Mutating an antibody against a Novosphingobium SH3 domain-containing protein

The starting design is an antibody Fv, a pair of heavy and light variable domains, modelled against a bacterial dipeptidyl-peptidase SH3 domain-containing protein from Novosphingobium. Structures and outcomes alike come from a prediction model and its scoring of the interface, not from experiments.

Target sequence: MTVEASPLPIDVPAAQLALLRPADRSDKPHLPVRGDLAHIGLAGRYFVPHYAVPMPHTIKAIAVLRAAGKAEGEELRTLRAGEVFDVLDMSGGWAWGQCEDDMLVGYVELTAIEARP

Starting design: VH: EVQLVESGGGLVQPGGSLRLSCAASGFRMKSYDMNWVRQAPGKGLEWVGEIEPKFLGGTTHYAESVKGRFTISRDDSKNSLYLQMNSLKTEDTAVYYCARDSYVRNGGQVHIGGFDPWGQGTTVTVSS VL: DIVMTQTPLSLSVTPGQPASISCKSSQSLLNEFGNIRLNWVLQKPGQSPQRLIYEASLRDSGVPDRFSGSGSGTDFTLKISRVEAEDVGVYYCMQNVSPTTFGQGTKLEIK

Folding the sequences together gives this model.
């Protein structure tokens, strides 16, 4: 759980920082937010410690989109070579992001993607 | 450089229609709320409407003065925003700007940045 | 809609002197998440509007530090500590809590 230890700014609700549960995507599979990070377009709507501008990538070969950044993560769907995947974070061998075609949010192995020029 | 360029303005009679375009460059429009703002000759700025990103449903909102007559749409694959204006009235005469609702990283935090950038504007004249 | 009221509507200032513009909103611009959705926009003669201040007090990149914004809730102020010739134009406050509305504008001139 990524909770800010900083003093609460006057213009930030207390519930946004220490008391809010990290966003849970289980009921909103197309919403690019998780407990510590959200798509920049959600700034002002969802309050998390960090926001990312999506960076377009291409799926290199058939890969699996997963609900968690680990090999045993629930399979959400298969990704085809050539699909665009907008990356929001990369860590631990996994990219977290959003599919351009159907807006589905999840994790894909870093080895399966390459940055688009 | 992040830029917006409007086009499609012109002279039109009352009751007519006109379609404005706004071309975005230097950023991917798909991630942002987009807005239309107008300025009648010698007057102040008046918000016309907005359209949300597709991943939030692509919902539009309009000023009461244009509701039912104007339609905002976006084509993110062409990085373009549109304003369809129907049933035009003389009071719709204005320079029309598009603007991006923005976010600013400052001090390690993301702030709500208001409108940035603005386009250069395109002039619509509604006259008999 | 949130009504934005600016005073004065016109301001004529000797170069080097301070200027102050007031903006009052009909309801609080502090959203439930603590963001102040108040911006200042400058439209220089013959130009499109450009952002000057966001979140009531934060200067946009390239804006000189002689510009400062302050306020919270419903009362906001833009100050220019020493007016220069390049500062002429119309200053608008705006809010984007929803729907977006603008103040009437304050025309700043050099006398």
């Amino acid at each position: 759980m990524t909770v800010e230890a900083s003093p609460l700014p006057i213009d930030v609700p207390a519930a946004q920082l220490a008391l809010l549960r990290p966003a849970d995507r289980s009921d909103k599979p197309h919403l690019p937010v998780r407990g510590d990070l959200a798509h920049i377009g959600l700034a002002g709507r969802y309050f998390v410690p960090h926001y990312a501008v999506p960076m377009p990538h291409t799926i290199k070969a058939i890969a699996v989109l997963r609900a968690a950044g680990k090999a045993e993560g629930e399979e959400l769907r298969t990704l085809r070579a050539g699909e665009v995947f907008d990356v929001l974070d990369m860590s631990g061998g996994w990219a977290w992001g959003q599919c351009e075609d159907d807006m589905l949010v999840g994790y894909v192995e870093l080895t399966a993607i390459e940055a688009r020029p | 450089e992040v830029q917006l360029v409007e086009s499609g303005g012109g002279l039109v009679q009352p009751g007519g229609s006109l379609r404005l375009s706004c071309a975005a460059s230097g950023f991917r429009m798909k991630s942002y709320d987009m807005n239309w703002v107008r300025q009648a000759p010698g007057k102040g700025l008046e918000w016309v409407g907005e359209i949300e990103p597709k991943f939030l449903g692509g919902t539009t909102h309009y000023a009461e003065s244009v509701k039912g007559r104007f339609t905002i749409s976006r084509d993110d694959s062409k990085n373009s925003l549109y304003l369809q204006m129907n049933s035009l009235k003389t009071e719709d005469t204005a320079v029309y700007y598009c603007a991006r609702d923005s976010y600013v990283r400052n001090g390690g935090q993301v702030h709500i940045g208001g409108f940035d950038p603005w386009g250069q504007g395109t002039t619509v004249t509604v006259s008999s | 809609d949130i009504v934005m009221t600016q005073t004065p509507l016109s301001l004529s200032v000797t170069p080097g002197q301070p200027a102050s513009i007031s903006c009052k909103s009909s309801q609080s611009l502090l959203n439930e998440f603590g963001n102040i959705r108040l911006n200042w926009v400058l439209q220089k003669p013959g130009q499109s509007p450009q952002r000057l201040i966001y979140e009531a007090s934060l200067r946009d990149s390239g804006v000189p530090d002689r510009f400062s914004g302050s306020g919270s809730g419903t009362d906001f102020t833009l100050k220019i500590s020493r007016v220069e010739a390049e500062d002429v134009g119309v200053y608008y406050c705006m809010q984007n809590v929803s729907p977006t509305t603008f103040g009437q504008g304050t025309k700043l001139e050099i006398k």

Numbering runs sequentially along each chain, not by an antibody scheme. The heavy chain makes most of the contacts. In its first binding loop, CDR-H1, heavy Arg28 and Lys30 form salt bridges with target Asp86 and Glu100. Heavy Asp33 and, in CDR-H2, heavy Glu52 pair with target Arg45. Heavy Phe55 and Leu56, also in CDR-H2, rest on target Leu42 in a short helix, while CDR-H3 lies along target Ile40, Ala43, Gly44 and Tyr51. Light Phe33 meets target Pro13, and light Arg37 hydrogen-bonds to the backbone of target Gly44.

Each variant is built from the best design so far, called the parent, and compared with it.

What happens when heavy Phe55→Asp is paired with light Gly34→Lys? The phenylalanine lies against target Pro32, His39, Gly41 and Leu42, while the glycine, in CDR-L1, has no lasting contact.

Result: The variant is less likely to bind, by the model, and the parent stays. It cannot be placed reliably on the target. Losing an aromatic ring from a largely nonpolar patch is a plausible cause, though this pair does not separate the two mutations.

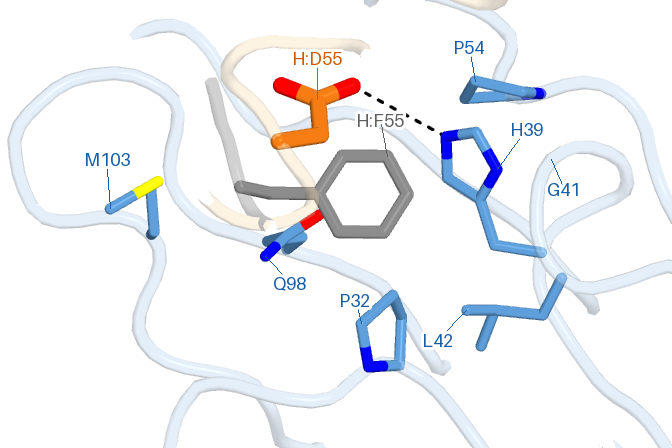
Heavy Phe55→Asp, with the old side chain in gray, the new one in orange, and target residues including Pro32, His39, Gly41 and Leu42 in blue. Each close-up shows one of several predicted models, with close polar atoms joined by dashes; some don't hold up in repeat predictions, and the text doesn't count them.

How does heavy Ser31→Tyr fare? This small CDR-H1 residue only grazes target His39, Gly41 and Pro54.

Result: It is far inferior by the score and is dropped. No dependable binding arrangement emerges, perhaps because the space that holds a serine cannot take a ring.

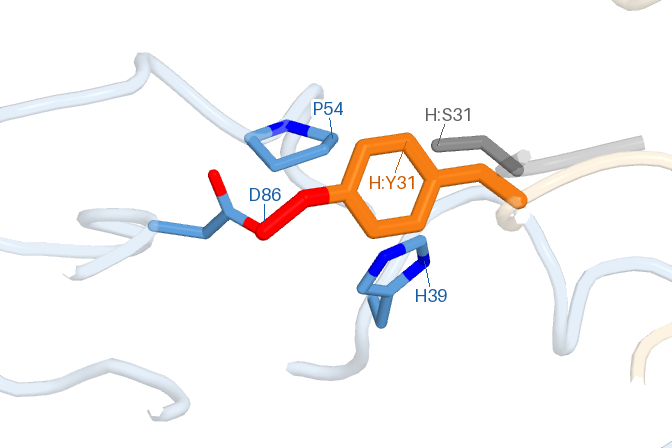
Heavy Ser31→Tyr beside target His39, Pro54 and Asp86.

What does heavy Arg28→Trp do? The arginine rests on target Pro56 and forms salt bridges with Asp86 and Glu100.

Result: The variant is about level by the score, and the parent is retained. The binder shifts, the tryptophan settles against target Met55 and Pro56, and heavy Ser31 packs against target Pro54. The added packing may offset the lost salt bridges.

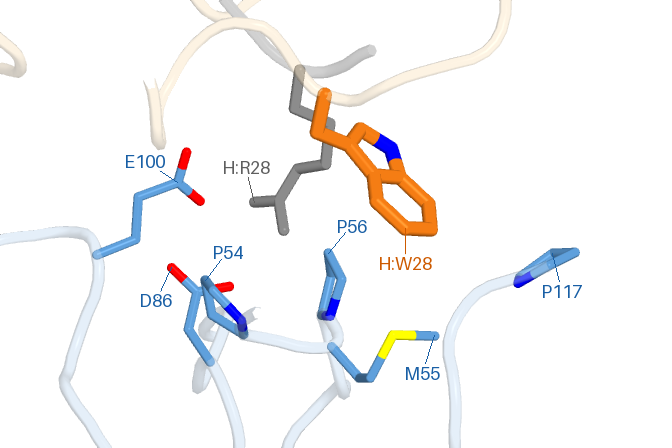
Heavy Arg28→Trp with target Pro54, Met55, Pro56, Asp86 and Glu100.

What follows from heavy Lys54→Arg? In CDR-H2, the lysine just brushes target Met103.

Result: By the model, this variant is more likely to bind, and it becomes the parent. The arginine lies along target Met103 and hydrogen-bonds to the backbone of Glu100 and Asp101. Its longer side chain, tipped with several hydrogen-bond donors, probably reaches carbonyls in this acidic loop that lysine misses.

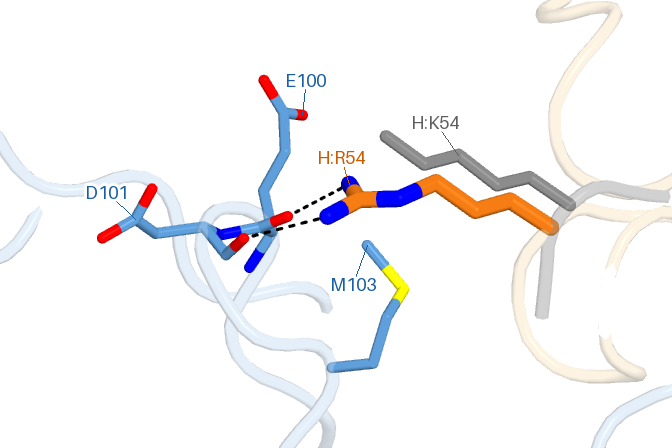
Heavy Lys54→Arg near target Glu100, Asp101 and Met103.

How do heavy Lys30→Arg and heavy Tyr103→His work together? The lysine pairs with target Asp86 and Glu100. In the current parent the tyrosine, in CDR-H3, sits against target Ile40 and Ala43 and hydrogen-bonds to the Ala43 backbone.

Result: The pair is inferior by the score and is not kept. The binder moves, with the arginine keeping both salt bridges and adding packing against target Glu100 and Met103. The histidine still meets target Ile40 and Ala43 but lacks the hydrogen bond. That loss may matter, although either mutation could be responsible.

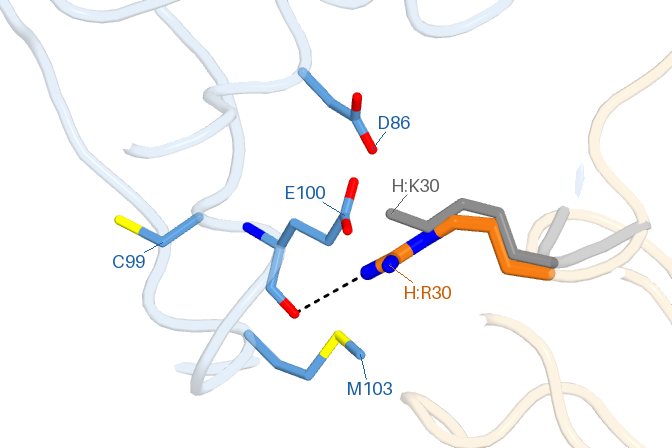
Heavy Lys30→Arg among target Asp86, Glu100 and Met103.

What about heavy Arg28→His with heavy Ser31→Arg? The original arginine engages target Pro56, Asp86 and Glu100, and the serine lightly touches target His39, Gly41 and Pro54.

Result: The model finds this variant far less likely to bind and gives it no trustworthy placement, so the parent stands. Crowding at heavy position 31 would agree with the tyrosine result there, but removing heavy Arg28 may contribute.

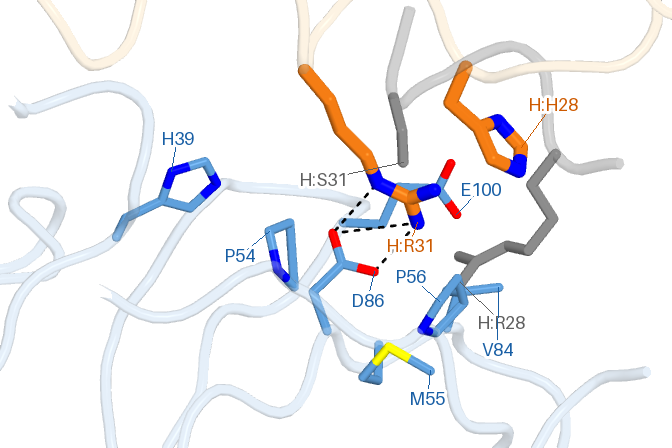
Heavy Ser31→Arg and Arg28→His with target His39, Pro54, Pro56, Asp86 and Glu100.

What is the effect of heavy Leu56→Glu? The leucine lies against target Leu42 and Arg45.

Result: The variant is far inferior by the score and is discarded, with its position on the target unresolved. A glutamate might seem a natural partner for target Arg45, but this site probably needs nonpolar cover, and a partly buried charge is costly to strip of water.

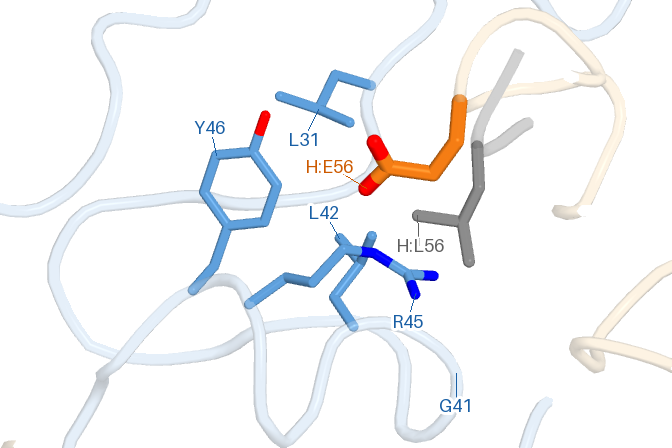
Heavy Leu56→Glu near target Leu31, Leu42, Arg45 and Tyr46.

How does heavy Glu52→Asp combine with heavy Arg105→Met? The glutamate pairs with target Arg45, and the CDR-H3 arginine hydrogen-bonds to the backbone of target Tyr51, in a strand.

Result: Binding is less likely, by the model, and the parent remains. In a shifted pose the aspartate keeps the salt bridge, while the methionine only skims target Val53. Its side chain cannot donate the lost hydrogen bond, which may explain the decline, though the shorter acid could also play a part.

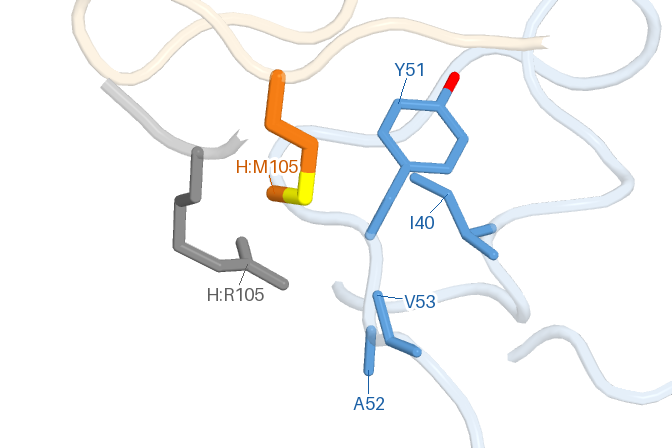
Heavy Arg105→Met beside target Ile40, Tyr51, Ala52 and Val53.

What comes of heavy Tyr103→Trp with heavy Arg105→His? The tyrosine contacts target Ile40 and Ala43, bonding to the latter's backbone, and the arginine bonds to the backbone of target Tyr51.

Result: This variant is inferior by the score and is set aside. The tryptophan rests on target Ile40 and Gly41, and the histidine finds no regular partner. Both backbone hydrogen bonds are gone, and a larger ring seems unable to make up for them.

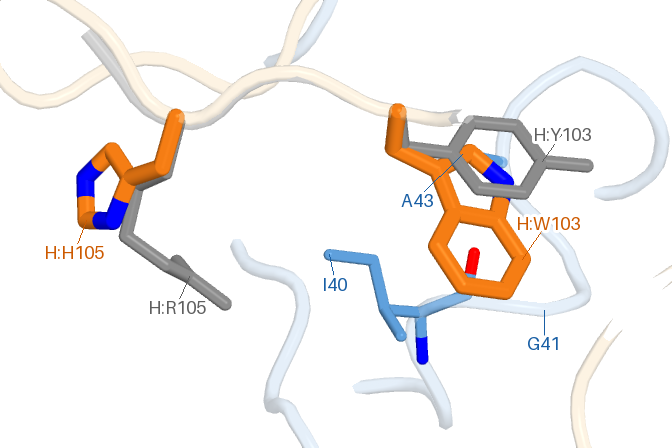
Heavy Tyr103→Trp and Arg105→His near target Ile40, Gly41 and Ala43, with the parent overlaid on the new pose.

What if heavy Arg28→Asn accompanies heavy Arg54→Ile? The first arginine contacts target Pro56, Asp86 and Glu100, and the second contacts target Met103 and the backbone of Glu100 and Asp101.

Result: The variant is far less likely to bind, by the model, and is not adopted. Its pose is too uncertain to read. Removing two positive side chains from around the target's acidic loop is a likely reason.

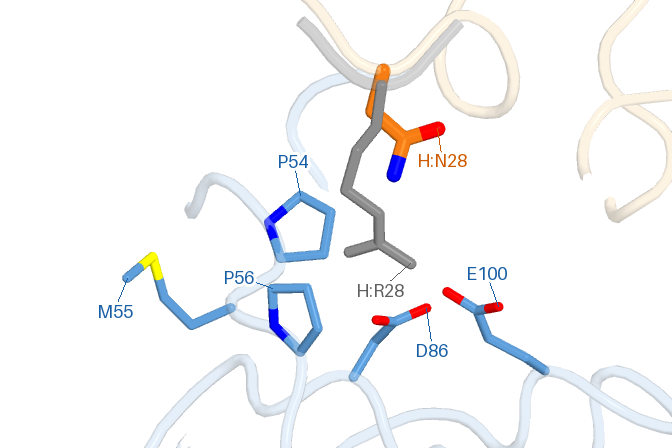
Heavy Arg28→Asn with target Pro56, Asp86 and Glu100.

How does heavy Phe55→Asp behave alone? In this parent the ring touches target Pro32, His39, Gly41, Leu42 and Met103.

Result: By the score it is far inferior, with no reliable placement, and the parent is kept. The mutation is therefore damaging without any light-chain change, presumably because a small charged group cannot replace the ring's broad packing.

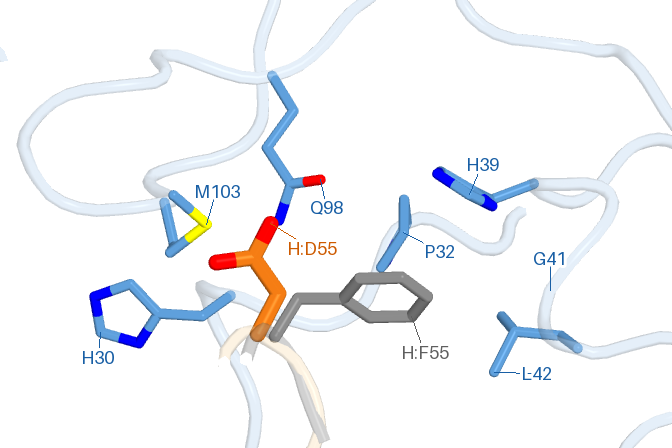
Heavy Phe55→Asp, overlaid on the parent's pose, among target Pro32, His39, Gly41, Leu42 and Met103.

What happens with heavy Arg28→Asp? The arginine lies on target Pro56 and pairs with Asp86 and Glu100.

Result: The model rates it less likely to bind, so the arginine stays. The aspartate makes no persistent contact, and heavy Tyr103 loses both its packing and its hydrogen bond with target Ala43. Since tryptophan is tolerated here, the trouble is probably a short acid that offers no replacement packing and faces other acids.

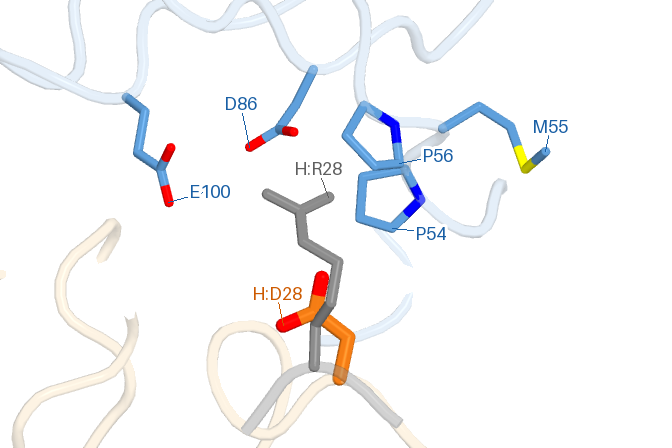
Heavy Arg28→Asp near target Pro56, Asp86 and Glu100.

How do heavy Ser31→Tyr and heavy Tyr103→Leu fare as a pair? The serine brushes target His39, Gly41 and Pro54, while the original tyrosine meets target Ile40 and Ala43 and bonds to the Ala43 backbone.

Result: The pair is far inferior by the score, cannot be positioned with confidence, and is dropped. Heavy Ser31→Tyr alone does similar damage in the starting design, so little can be concluded about the leucine.

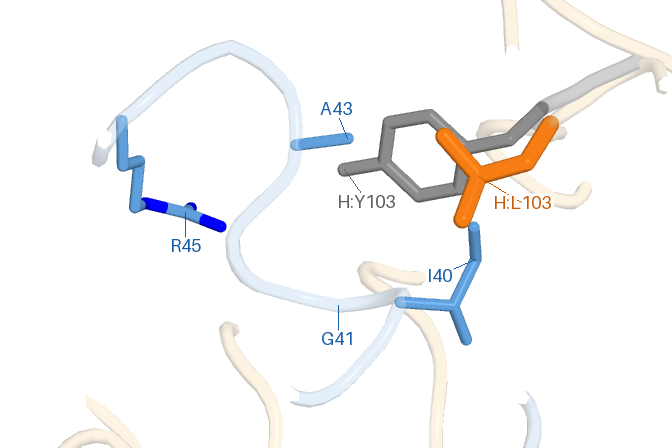
Heavy Tyr103→Leu, overlaid on the parent's pose, with target Ile40, Gly41, Ala43 and Arg45.

What does heavy Arg54→Ile do by itself? The arginine lies along target Met103 and bonds to the backbone of Glu100 and Asp101.

Result: It is inferior by the score, and the parent holds. The isoleucine has only a glancing contact with target Met103, supporting the idea that the arginine's hydrogen bonds matter. The decline is smaller than when heavy Arg28→Asn is included, suggesting that the asparagine adds harm in that pair.

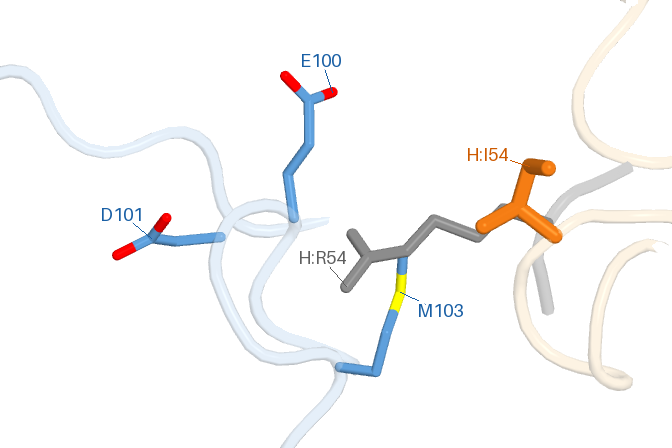
Heavy Arg54→Ile beside target Glu100, Asp101 and Met103.

What about heavy Asp33→Glu? The aspartate, in CDR-H1, forms a salt bridge with target Arg45.

Result: The variant is far less likely to bind, by the model, and is rejected. The salt bridge survives, but heavy Tyr103 loses its packing and hydrogen bond with target Ala43. The longer acid may disturb the local fit, though the contacts do not fully explain so large a drop.

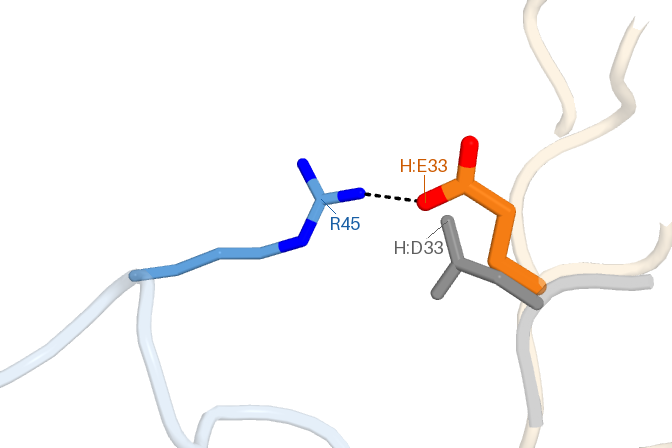
Heavy Asp33→Glu with target Arg45.

What follows from heavy Lys30→Tyr with heavy Tyr103→Lys? The original lysine pairs with target Asp86 and Glu100, and the original tyrosine touches target Ile40 and Ala43, bonding to the Ala43 backbone.

Result: The variant is superior by the score and becomes the parent. Heavy Tyr30 hydrogen-bonds to target His39 and Asp86 and packs against both, as well as Pro54 and Met103. Heavy Lys103 keeps the contact with target Ile40 and the Ala43 hydrogen bond, although it sits near the like-charged Arg45. Heavy Phe55 trades target Gly41 for Gln98. The new ring's contacts may outweigh the lost salt bridges, but neither mutation is tested alone, so the gain belongs to the pair.

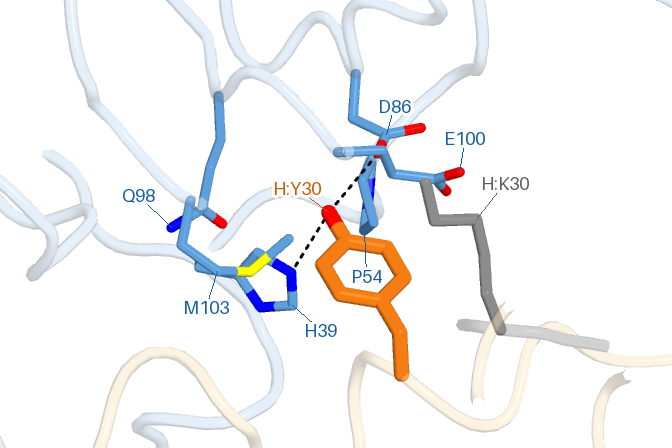
Heavy Lys30→Tyr among target His39, Pro54, Asp86, Glu100 and Met103.

What is the effect of heavy Gly57→Asp? This CDR-H2 glycine has no consistent contact with the target.

Result: The variant is more likely to bind, by the model, and is carried forward. The aspartate has no consistent contact either, so the contacts do not explain the gain. An effect on loop shape or longer-range charge attraction is possible.

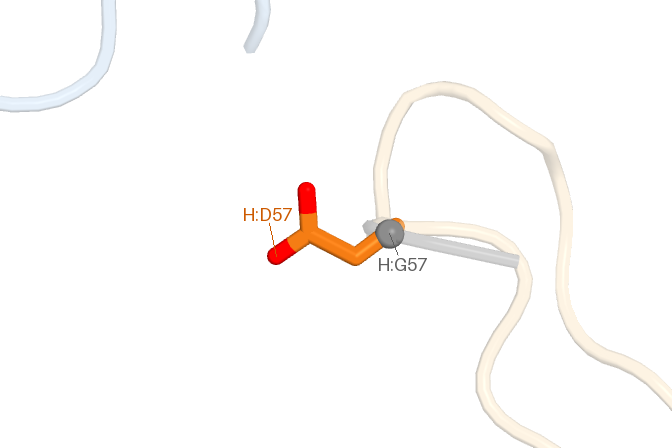
Heavy Gly57→Asp, with no target residue near enough to be drawn.

The best design overall carries heavy Lys30→Tyr, Lys54→Arg, Gly57→Asp and Tyr103→Lys. It is far superior to the start by the score, and its interface is predicted with confidence. In this model heavy Tyr30 hydrogen-bonds to target His39 and Gln98, and the unmutated light Phe33 lies against the target loop from Gly44 to Phe47.

Final design: VH: EVQLVESGGGLVQPGGSLRLSCAASGFRMYSYDMNWVRQAPGKGLEWVGEIEPRFLDGTTHYAESVKGRFTISRDDSKNSLYLQMNSLKTEDTAVYYCARDSKVRNGGQVHIGGFDPWGQGTTVTVSS VL: DIVMTQTPLSLSVTPGQPASISCKSSQSLLNEFGNIRLNWVLQKPGQSPQRLIYEASLRDSGVPDRFSGSGSGTDFTLKISRVEAEDVGVYYCMQNVSPTTFGQGTKLEIK

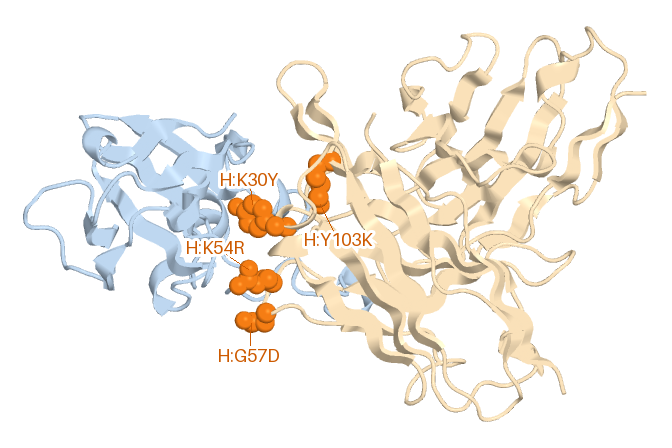
The whole final complex, with the target in pale blue, the binder in pale orange and the side chains that differ from the start as orange spheres.

What, then, does this target want from a binder? The predictions favor nonpolar packing around target Leu42, from an aromatic ring at heavy 55 and a leucine at heavy 56. Near the target's acidic loop they favor arginine at heavy 54, and at heavy 28 either arginine for salt bridges or tryptophan for packing. Tyrosine at heavy 30 and lysine at heavy 103 are favored together. Side chains at heavy 103 and 105 that hydrogen-bond to the backbone of target Ala43 and Tyr51 also appear useful, though mutations there come only in pairs. Target Arg45 is best met by heavy Asp33 and Glu52, and aspartate at heavy 57 helps for reasons that remain unclear.

The predictions disfavor acids at heavy 28, 55 and 56, bulky replacements for heavy Ser31, and isoleucine at heavy 54. They also disfavor lengthening heavy Asp33 to glutamate, which shows that keeping a charge and its salt bridge does not guarantee keeping the predicted fit.